# Antibody variants against a DUF2703 domain-containing protein

The target was a DUF2703 domain-containing protein from Bacillota: MKTLKIEWKHLDVEGETCDRCYDTGENLANEVKRLNRALQSKGIEVEWIETKLDDTQIPQSNMLLFNGVPIEDILNIEVSENYCDSCTTLLGAETYCRTVRYEGNEYEDIPAKAIRQAALKVMGIDEEPPAEKSCCSCNSSGCC

The starting Fv, with its heavy (H:) and light (L:) chains each numbered sequentially: VH: QITLKESGPTLVKPTQTLTLTCTVSGFSITHKKVHWIRQPPGKALEWLGVIHYNDKKYYNAAFMSRLTITKDNSKNQVVLTMNNMDPVDTATYYCARTLLGRLEFDYWGQGTLVTVSS VL: DIQMTQSPSSLSASVGDRVTITCKASQDINYYLAWYQQKPGKAPKLLIYDAKKRHTGVPDRFSGSGYGTDFTFTISSLQPEDIATYFCQQTLEYPLTFGQGTKLEIK

Modelled complex:
Amino acid sequence: MKTLKIEWKHLDVEGETCDRCYDTGENLANEVKRLNRALQSKGIEVEWIETKLDDTQIPQSNMLLFNGVPIEDILNIEVSENYCDSCTTLLGAETYCRTVRYEGNEYEDIPAKAIRQAALKVMGIDEEPPAEKSCCSCNSSGCC
Amino acid sequence: QITLKESGPTLVKPTQTLTLTCTVSGFSITHKKVHWIRQPPGKALEWLGVIHYNDKKYYNAAFMSRLTITKDNSKNQVVLTMNNMDPVDTATYYCARTLLGRLEFDYWGQGTLVTVSS
Amino acid sequence: DIQMTQSPSSLSASVGDRVTITCKASQDINYYLAWYQQKPGKAPKLLIYDAKKRHTGVPDRFSGSGYGTDFTFTISSLQPEDIATYFCQQTLEYPLTFGQGTKLEIK
């Protein structure tokens, strides 16, 4: 059984985190369940761990590492930052937090699709092109 | 110190509505999921439902027609309302929490026995 | 809904014995399984999560194993304070479901 370990680093203030970190964490937990289902037959187990950061480590908040490698390095995507209202509220000081640019859009919470893509790439698995679930019935060639 | 405490009536008549309050201290319910679970005397635990930080609610289908879970972040309280109580609903009612991304319960209230009888 | 079937329903053993309890899921739940201890009149206490990981403060004599549908909970050397009912729970999806429990008694 091969193991993929995903580390989620996030600001922690007395057991609380900012909204974008929380949403990233929820996306991660849900996608790990999907990955375990999809990769069971390949002998791959996926797990995640949480690393709580204090206010001196804000530049690392909202970060995902796949077997130690940041998602941005796996996917070759840009990291930026923007004003984080929930972080500012938690810390009592104007705070800017990480964003990622993925598929042409800036995201505060890291999308489940990006998490899936990074996981498959790290494990050396070719991802099939995404099929739209609204592909009605695949009764004819070219559907999906 | 983390605590959850259920409060409300311990005796309810059939057809009445049960309202139980879970009062939480030692953590904020803003980003925690608080569940309601019950245990009929001598029987298995039954999951009733959960309220998430974004106010989304999920209910066990067996109870969803008569079950409501709400919360008040400012009071750190989660409220269970169950309509049309019946003697088979006699059970110890617990509130319990899970952490982000988890569905195992790391903290439970002490529980409150609710008896439904005429 | 994922049904959890636990066996045996009750068990008597002597202090020092190895105790084994099994839990079977009606469908594949990977490692998403927890074990609880419940003493009379008390709320359940989390012992094992993710099938094999001990919760903080849980003695080494408690262990879990399994993957997929078949899971085992073991007490390596039974102690007098281990008299309780033990439950499994699947932690994969809503509705959360529990085993019926195993009542453990000392001979």

All structures and binding outcomes here were predicted, not measured.

## CDR-L1 and the target's helical face

In trial 1, L:Asn30Glu probably left the binder holding the target far less tightly. The asparagine had rested against target Asn36, whereas the glutamate variant could not be placed on the target with confidence. A longer, charged side chain may have fitted poorly against the helix.

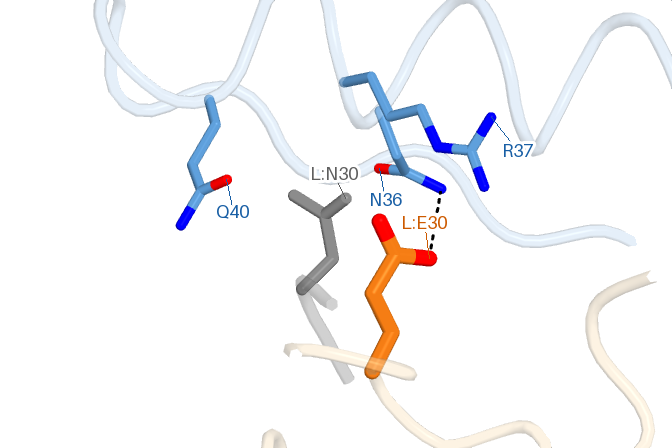
L:Asn30Glu near target Asn36, Arg37 and Gln40, with the old side chain in gray, the new one in orange and target residues in blue. Only one of the repeated predictions is pictured each time, with dashes for its possible hydrogen bonds; a bond that most other predictions lack is treated as absent in the text.

The model suggested that L:Tyr32Val, in trial 2, left affinity far below that of the start, still the running best. The tyrosine had lain against target Lys33 and hydrogen-bonded to Asn36. No reliable complex emerged with valine, which presumably lacked the reach and the hydroxyl for those jobs.

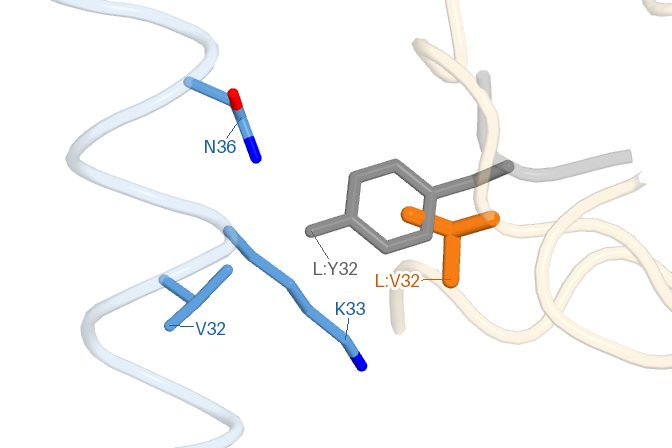
L:Tyr32Val beside target Val32, Lys33 and Asn36.

## CDR-H3 and CDR-H1

Introduced in trial 3, H:Arg102Ser severely compromised predicted affinity. The arginine had packed against Trp48 on a target strand, and the variant had no convincing binding mode. Arginine can lay a broad surface over an indole ring, and serine was probably too small to substitute.

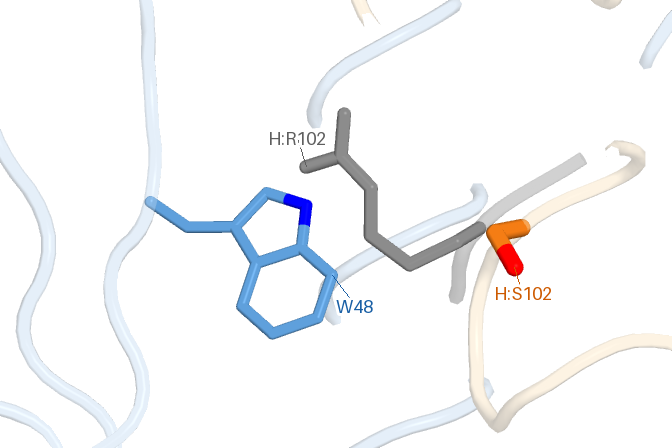
H:Arg102Ser beside target Trp48.

In trial 4, H:His31Leu probably weakened binding greatly. The histidine had hydrogen-bonded to target Glu16 and Asp19 while touching Tyr22. The variant's placement was uncertain, but leucine cannot hydrogen-bond through its side chain, a likely handicap beside these carboxylates.

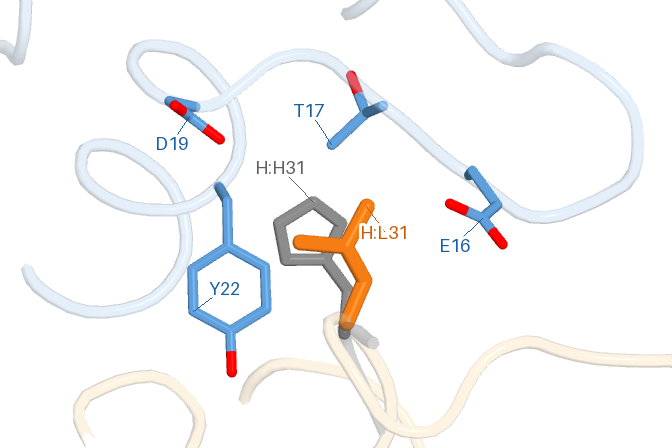
H:His31Leu among target Glu16, Thr17, Asp19 and Tyr22.

## CDR-L1 between helix and strand

For trial 5, the model put the affinity of L:Asn30Arg far below that of the running best. No dependable arrangement replaced the one in which asparagine met target Asn36. Since both charges had now fared badly here, size seemed a likelier explanation than the sign of the charge.

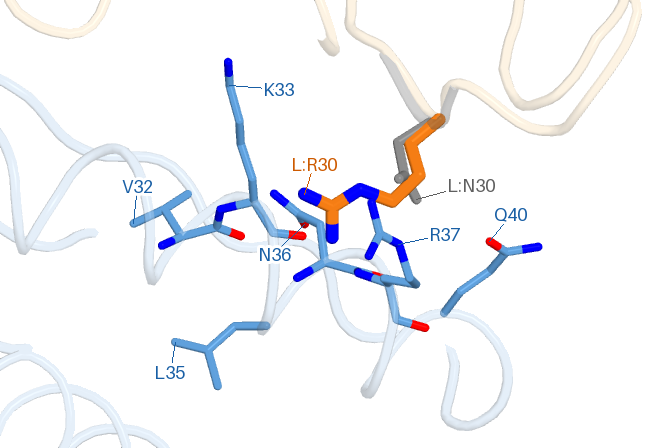
L:Asn30Arg, superimposed on the earlier design's pose, with target Val32, Lys33, Leu35, Asn36, Arg37 and Gln40.

L:Tyr32Gln, in trial 6, gave a sharply reduced computed affinity. The complex was too uncertain to read contacts from. Glutamine could in principle have hydrogen-bonded to target Asn36, so this result, taken with valine's, suggested that the aromatic ring against target Lys33 mattered.

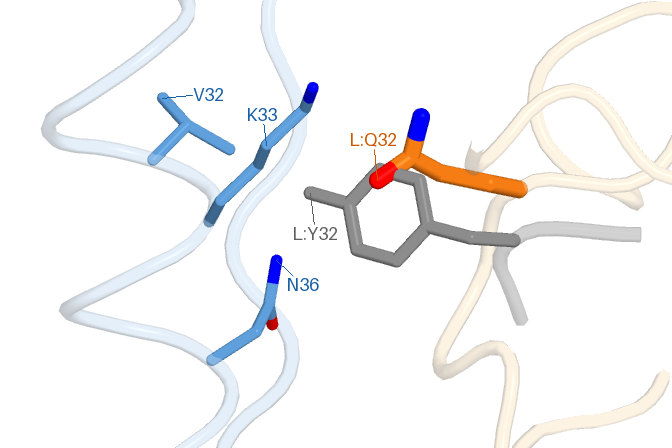
L:Tyr32Gln beside target Val32, Lys33 and Asn36.

In trial 7, L:Tyr31Lys probably tightened binding. The tyrosine had packed against target Asn36 and Glu45, with hydrogen bonds to Asn36 and the Val46 backbone. Lysine traded all of these for a salt bridge to Glu45, and elsewhere H:Lys32 lost its bridge to target Glu16. Pairing a charge with the acidic strand apparently outweighed the losses. This variant became the running best.

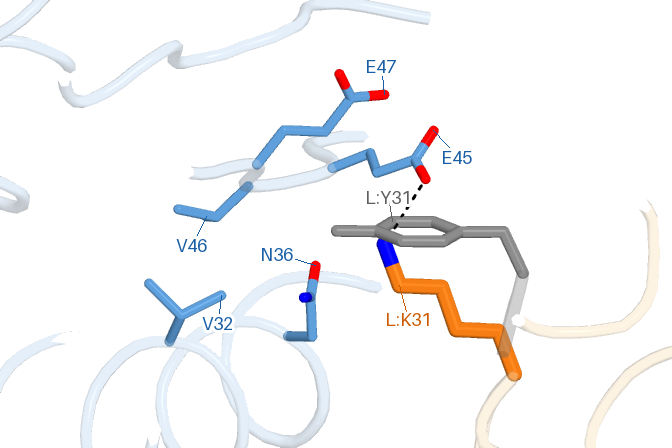
L:Tyr31Lys with target Val32, Asn36, Glu45, Val46 and Glu47.

## The heavy chain around target Trp8 and Tyr22

The model suggested that H:Tyr58Ile + H:Leu100Ile, in trial 8, left affinity much higher than before. H:Tyr58 had made no consistent contact, and its replacement only grazed target Asn139. H:Ile100 covered the same target patch as leucine had: Trp8, Tyr22, Gly25 and Glu26. Nearby, the H:Ser28 backbone gained a hydrogen bond to target Glu16, H:His31 settled against target Cys18, and H:Lys32 recovered its salt bridge.

The β-branched isoleucine may have seated CDR-H3 more snugly, but neither mutation was tested alone, so neither could take the credit. Both were carried forward.

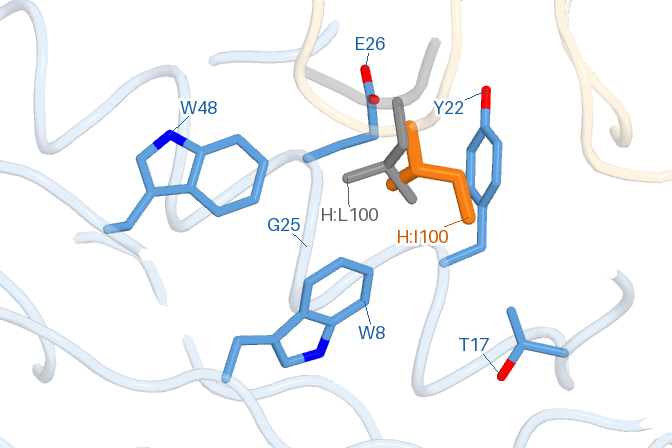
H:Leu100Ile among target Trp8, Thr17, Tyr22, Gly25, Glu26 and Trp48.

## The edges near target Gln40 and Glu16

Introduced together in trial 9, L:Asp28Tyr + L:Asn30His compromised predicted affinity. L:Asp28's hydrogen bond to target Gln40 gave way to tyrosine packing. L:Asn30, by now only brushing target Asn36 and Gln40, became a histidine pressed against Asn36, and L:Lys53 lost its salt bridge to target Glu47. Extra bulk seemed a poor exchange for polar contacts, though the two mutations' effects could not be separated.

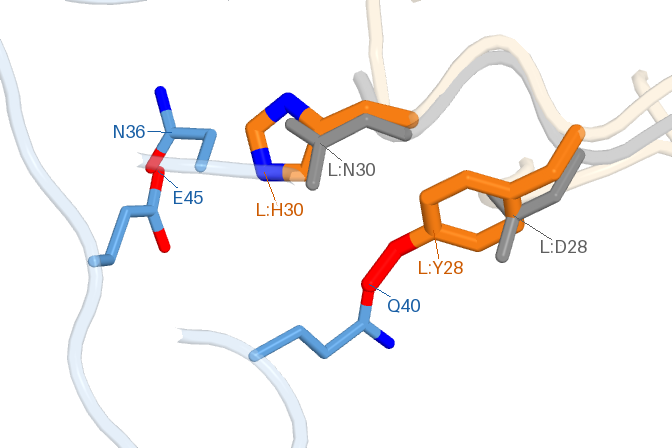
L:Asp28Tyr + L:Asn30His near target Asn36, Gln40 and Glu45.

In trial 10, H:Thr30Asn probably left binding about as tight as before. Both small polar residues merely skimmed target Glu16, which suggested that little depended on the choice between them. The running best kept threonine.

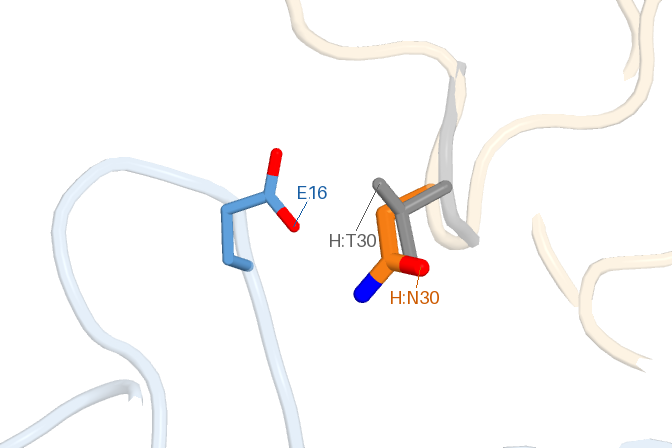
H:Thr30Asn beside target Glu16.

## CDR-H2 against target Tyr22 and Asp23

The model indicated lower affinity for H:His52Tyr + H:Asp55Asn in trial 11. The histidine had hydrogen-bonded to target Tyr22, while tyrosine made only glancing contact with Tyr22 and Glu26. Neither H:Asp55 nor its replacement engaged the target steadily, and H:His31 came away from target Cys18. The missing hydrogen bond was a plausible cause, although the pair could not establish that.

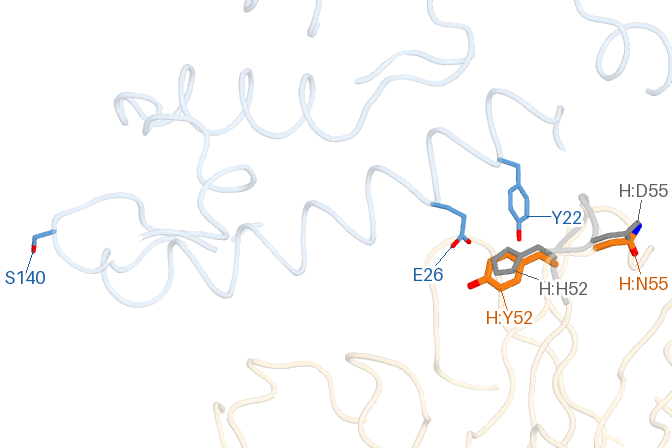
H:His52Tyr + H:Asp55Asn with target Tyr22, Glu26 and Ser140.

H:Tyr53Met, in trial 12, gave a reduced predicted affinity. Methionine preserved the packing against target Asp19 and Tyr22 but gave up both packing and a hydrogen bond with Asp23. H:His31 again lost target Cys18. Hydrophobic surface alone seemed insufficient where a hydroxyl could reach a carboxylate.

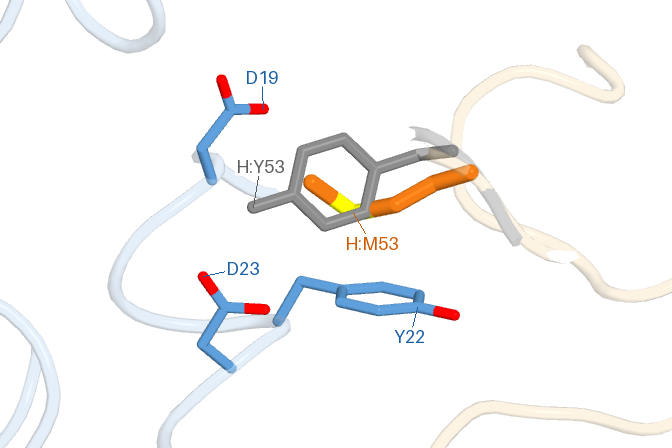
H:Tyr53Met against target Asp19, Tyr22 and Asp23.

In trial 13, H:His52Tyr alone probably loosened binding relative to the running best. The new ring leaned on target Tyr22 without histidine's hydrogen bond. H:His31 gained a hydrogen bond to target Glu16 but left Cys18, and the bridge from L:Lys53 to target Glu47 disappeared. The tyrosine was thus costly even without H:Asp55Asn, perhaps because the smaller imidazole was better placed to bond.

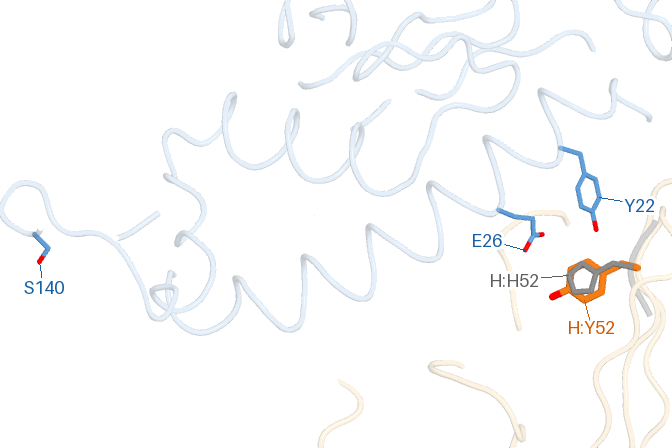
H:His52Tyr with target Tyr22, Glu26 and Ser140.

## CDR-L3 at target Lys33

The model suggested that L:Leu92Glu, in trial 14, left affinity far lower. Glutamate kept the backbone hydrogen bond to target Lys33 and formed a salt bridge with Arg37, but lost leucine's packing against Lys33. The binder also shifted on the target: H:Ser28 lost its bond to target Glu16, and H:His31 lost both its bond to the target's Thr17 backbone and its contact with Cys18. The new charge pair apparently came at the expense of the fit across the interface.

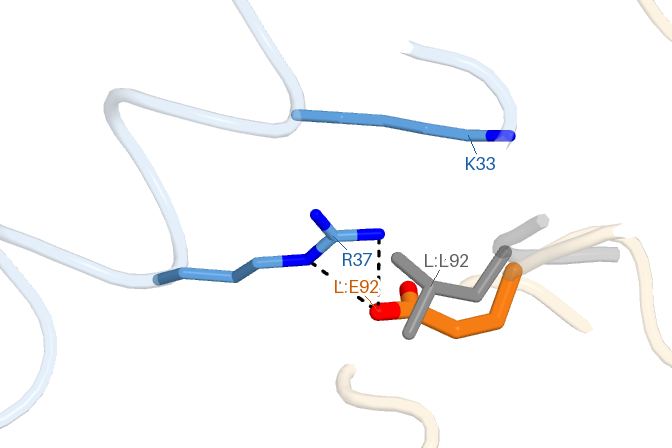
L:Leu92Glu beside target Lys33 and Arg37.

## The base of CDR-H1

Introduced in trial 15, H:Val34Met improved predicted affinity. Neither side chain made lasting contact with the target. H:His31 gained packing against target Thr17, and H:Lys33 against target Glu26, while the H:Ser28 hydrogen bond and the L:Lys53 salt bridge were lost. Methionine may have adjusted the loop from beneath, but these mixed changes did not clearly explain the gain. The mutation was kept.

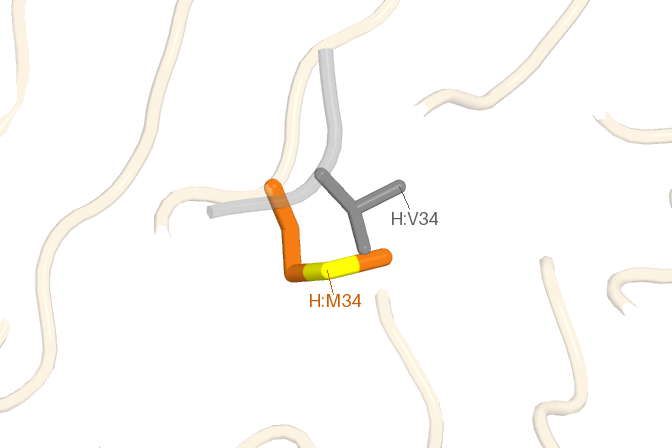
H:Val34Met, with no target residue near enough to be drawn.

## What the target wanted from a binder

The best design overall combined L:Tyr31Lys + H:Tyr58Ile + H:Leu100Ile + H:Val34Met. It had a confidently modelled interface and was predicted to bind far better than the start.

Its sequence was: VH: QITLKESGPTLVKPTQTLTLTCTVSGFSITHKKMHWIRQPPGKALEWLGVIHYNDKKIYNAAFMSRLTITKDNSKNQVVLTMNNMDPVDTATYYCARTLIGRLEFDYWGQGTLVTVSS VL: DIQMTQSPSSLSASVGDRVTITCKASQDINKYLAWYQQKPGKAPKLLIYDAKKRHTGVPDRFSGSGYGTDFTFTISSLQPEDIATYFCQQTLEYPLTFGQGTKLEIK

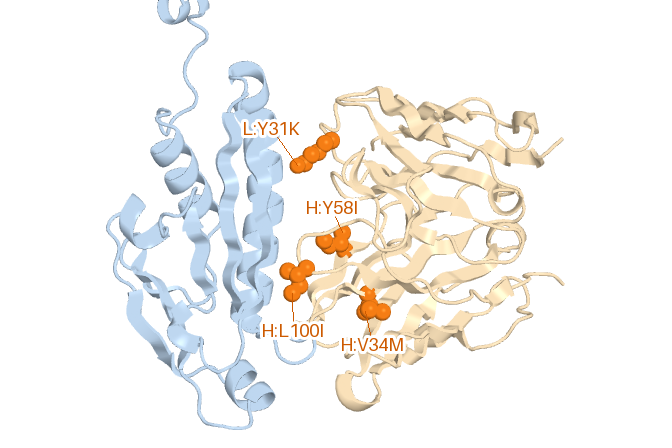
The whole final complex, with the target in pale blue, the binder in pale orange and the side chains that differ from the start as orange spheres.

On the heavy chain, the predictions favored a branched hydrophobic residue against target Trp8 and Tyr22, best as H:Ile100 accompanied by H:Ile58. Around it they favored hydrogen-bonding rings: H:His31 for target Thr17 and Asp19, H:His52 for target Tyr22, and H:Tyr53 for target Asp23. The long H:Arg102 was preferred over serine at target Trp48, and H:Met34 seemed to help indirectly. H:Lys32 and H:Lys33 paired with target Glu16 and Glu26, though neither was varied.

On the light chain, they favored the positive L:Lys31 opposite target Glu45, the aromatic L:Tyr32 across target Lys33 and Asn36, the nonpolar L:Leu92 against target Lys33, and a compact L:Asn30. They disfavored long, charged replacements for that asparagine, losing the hydrogen bonds of the heavy-chain rings, and trading the packing of L:Leu92 for a salt bridge.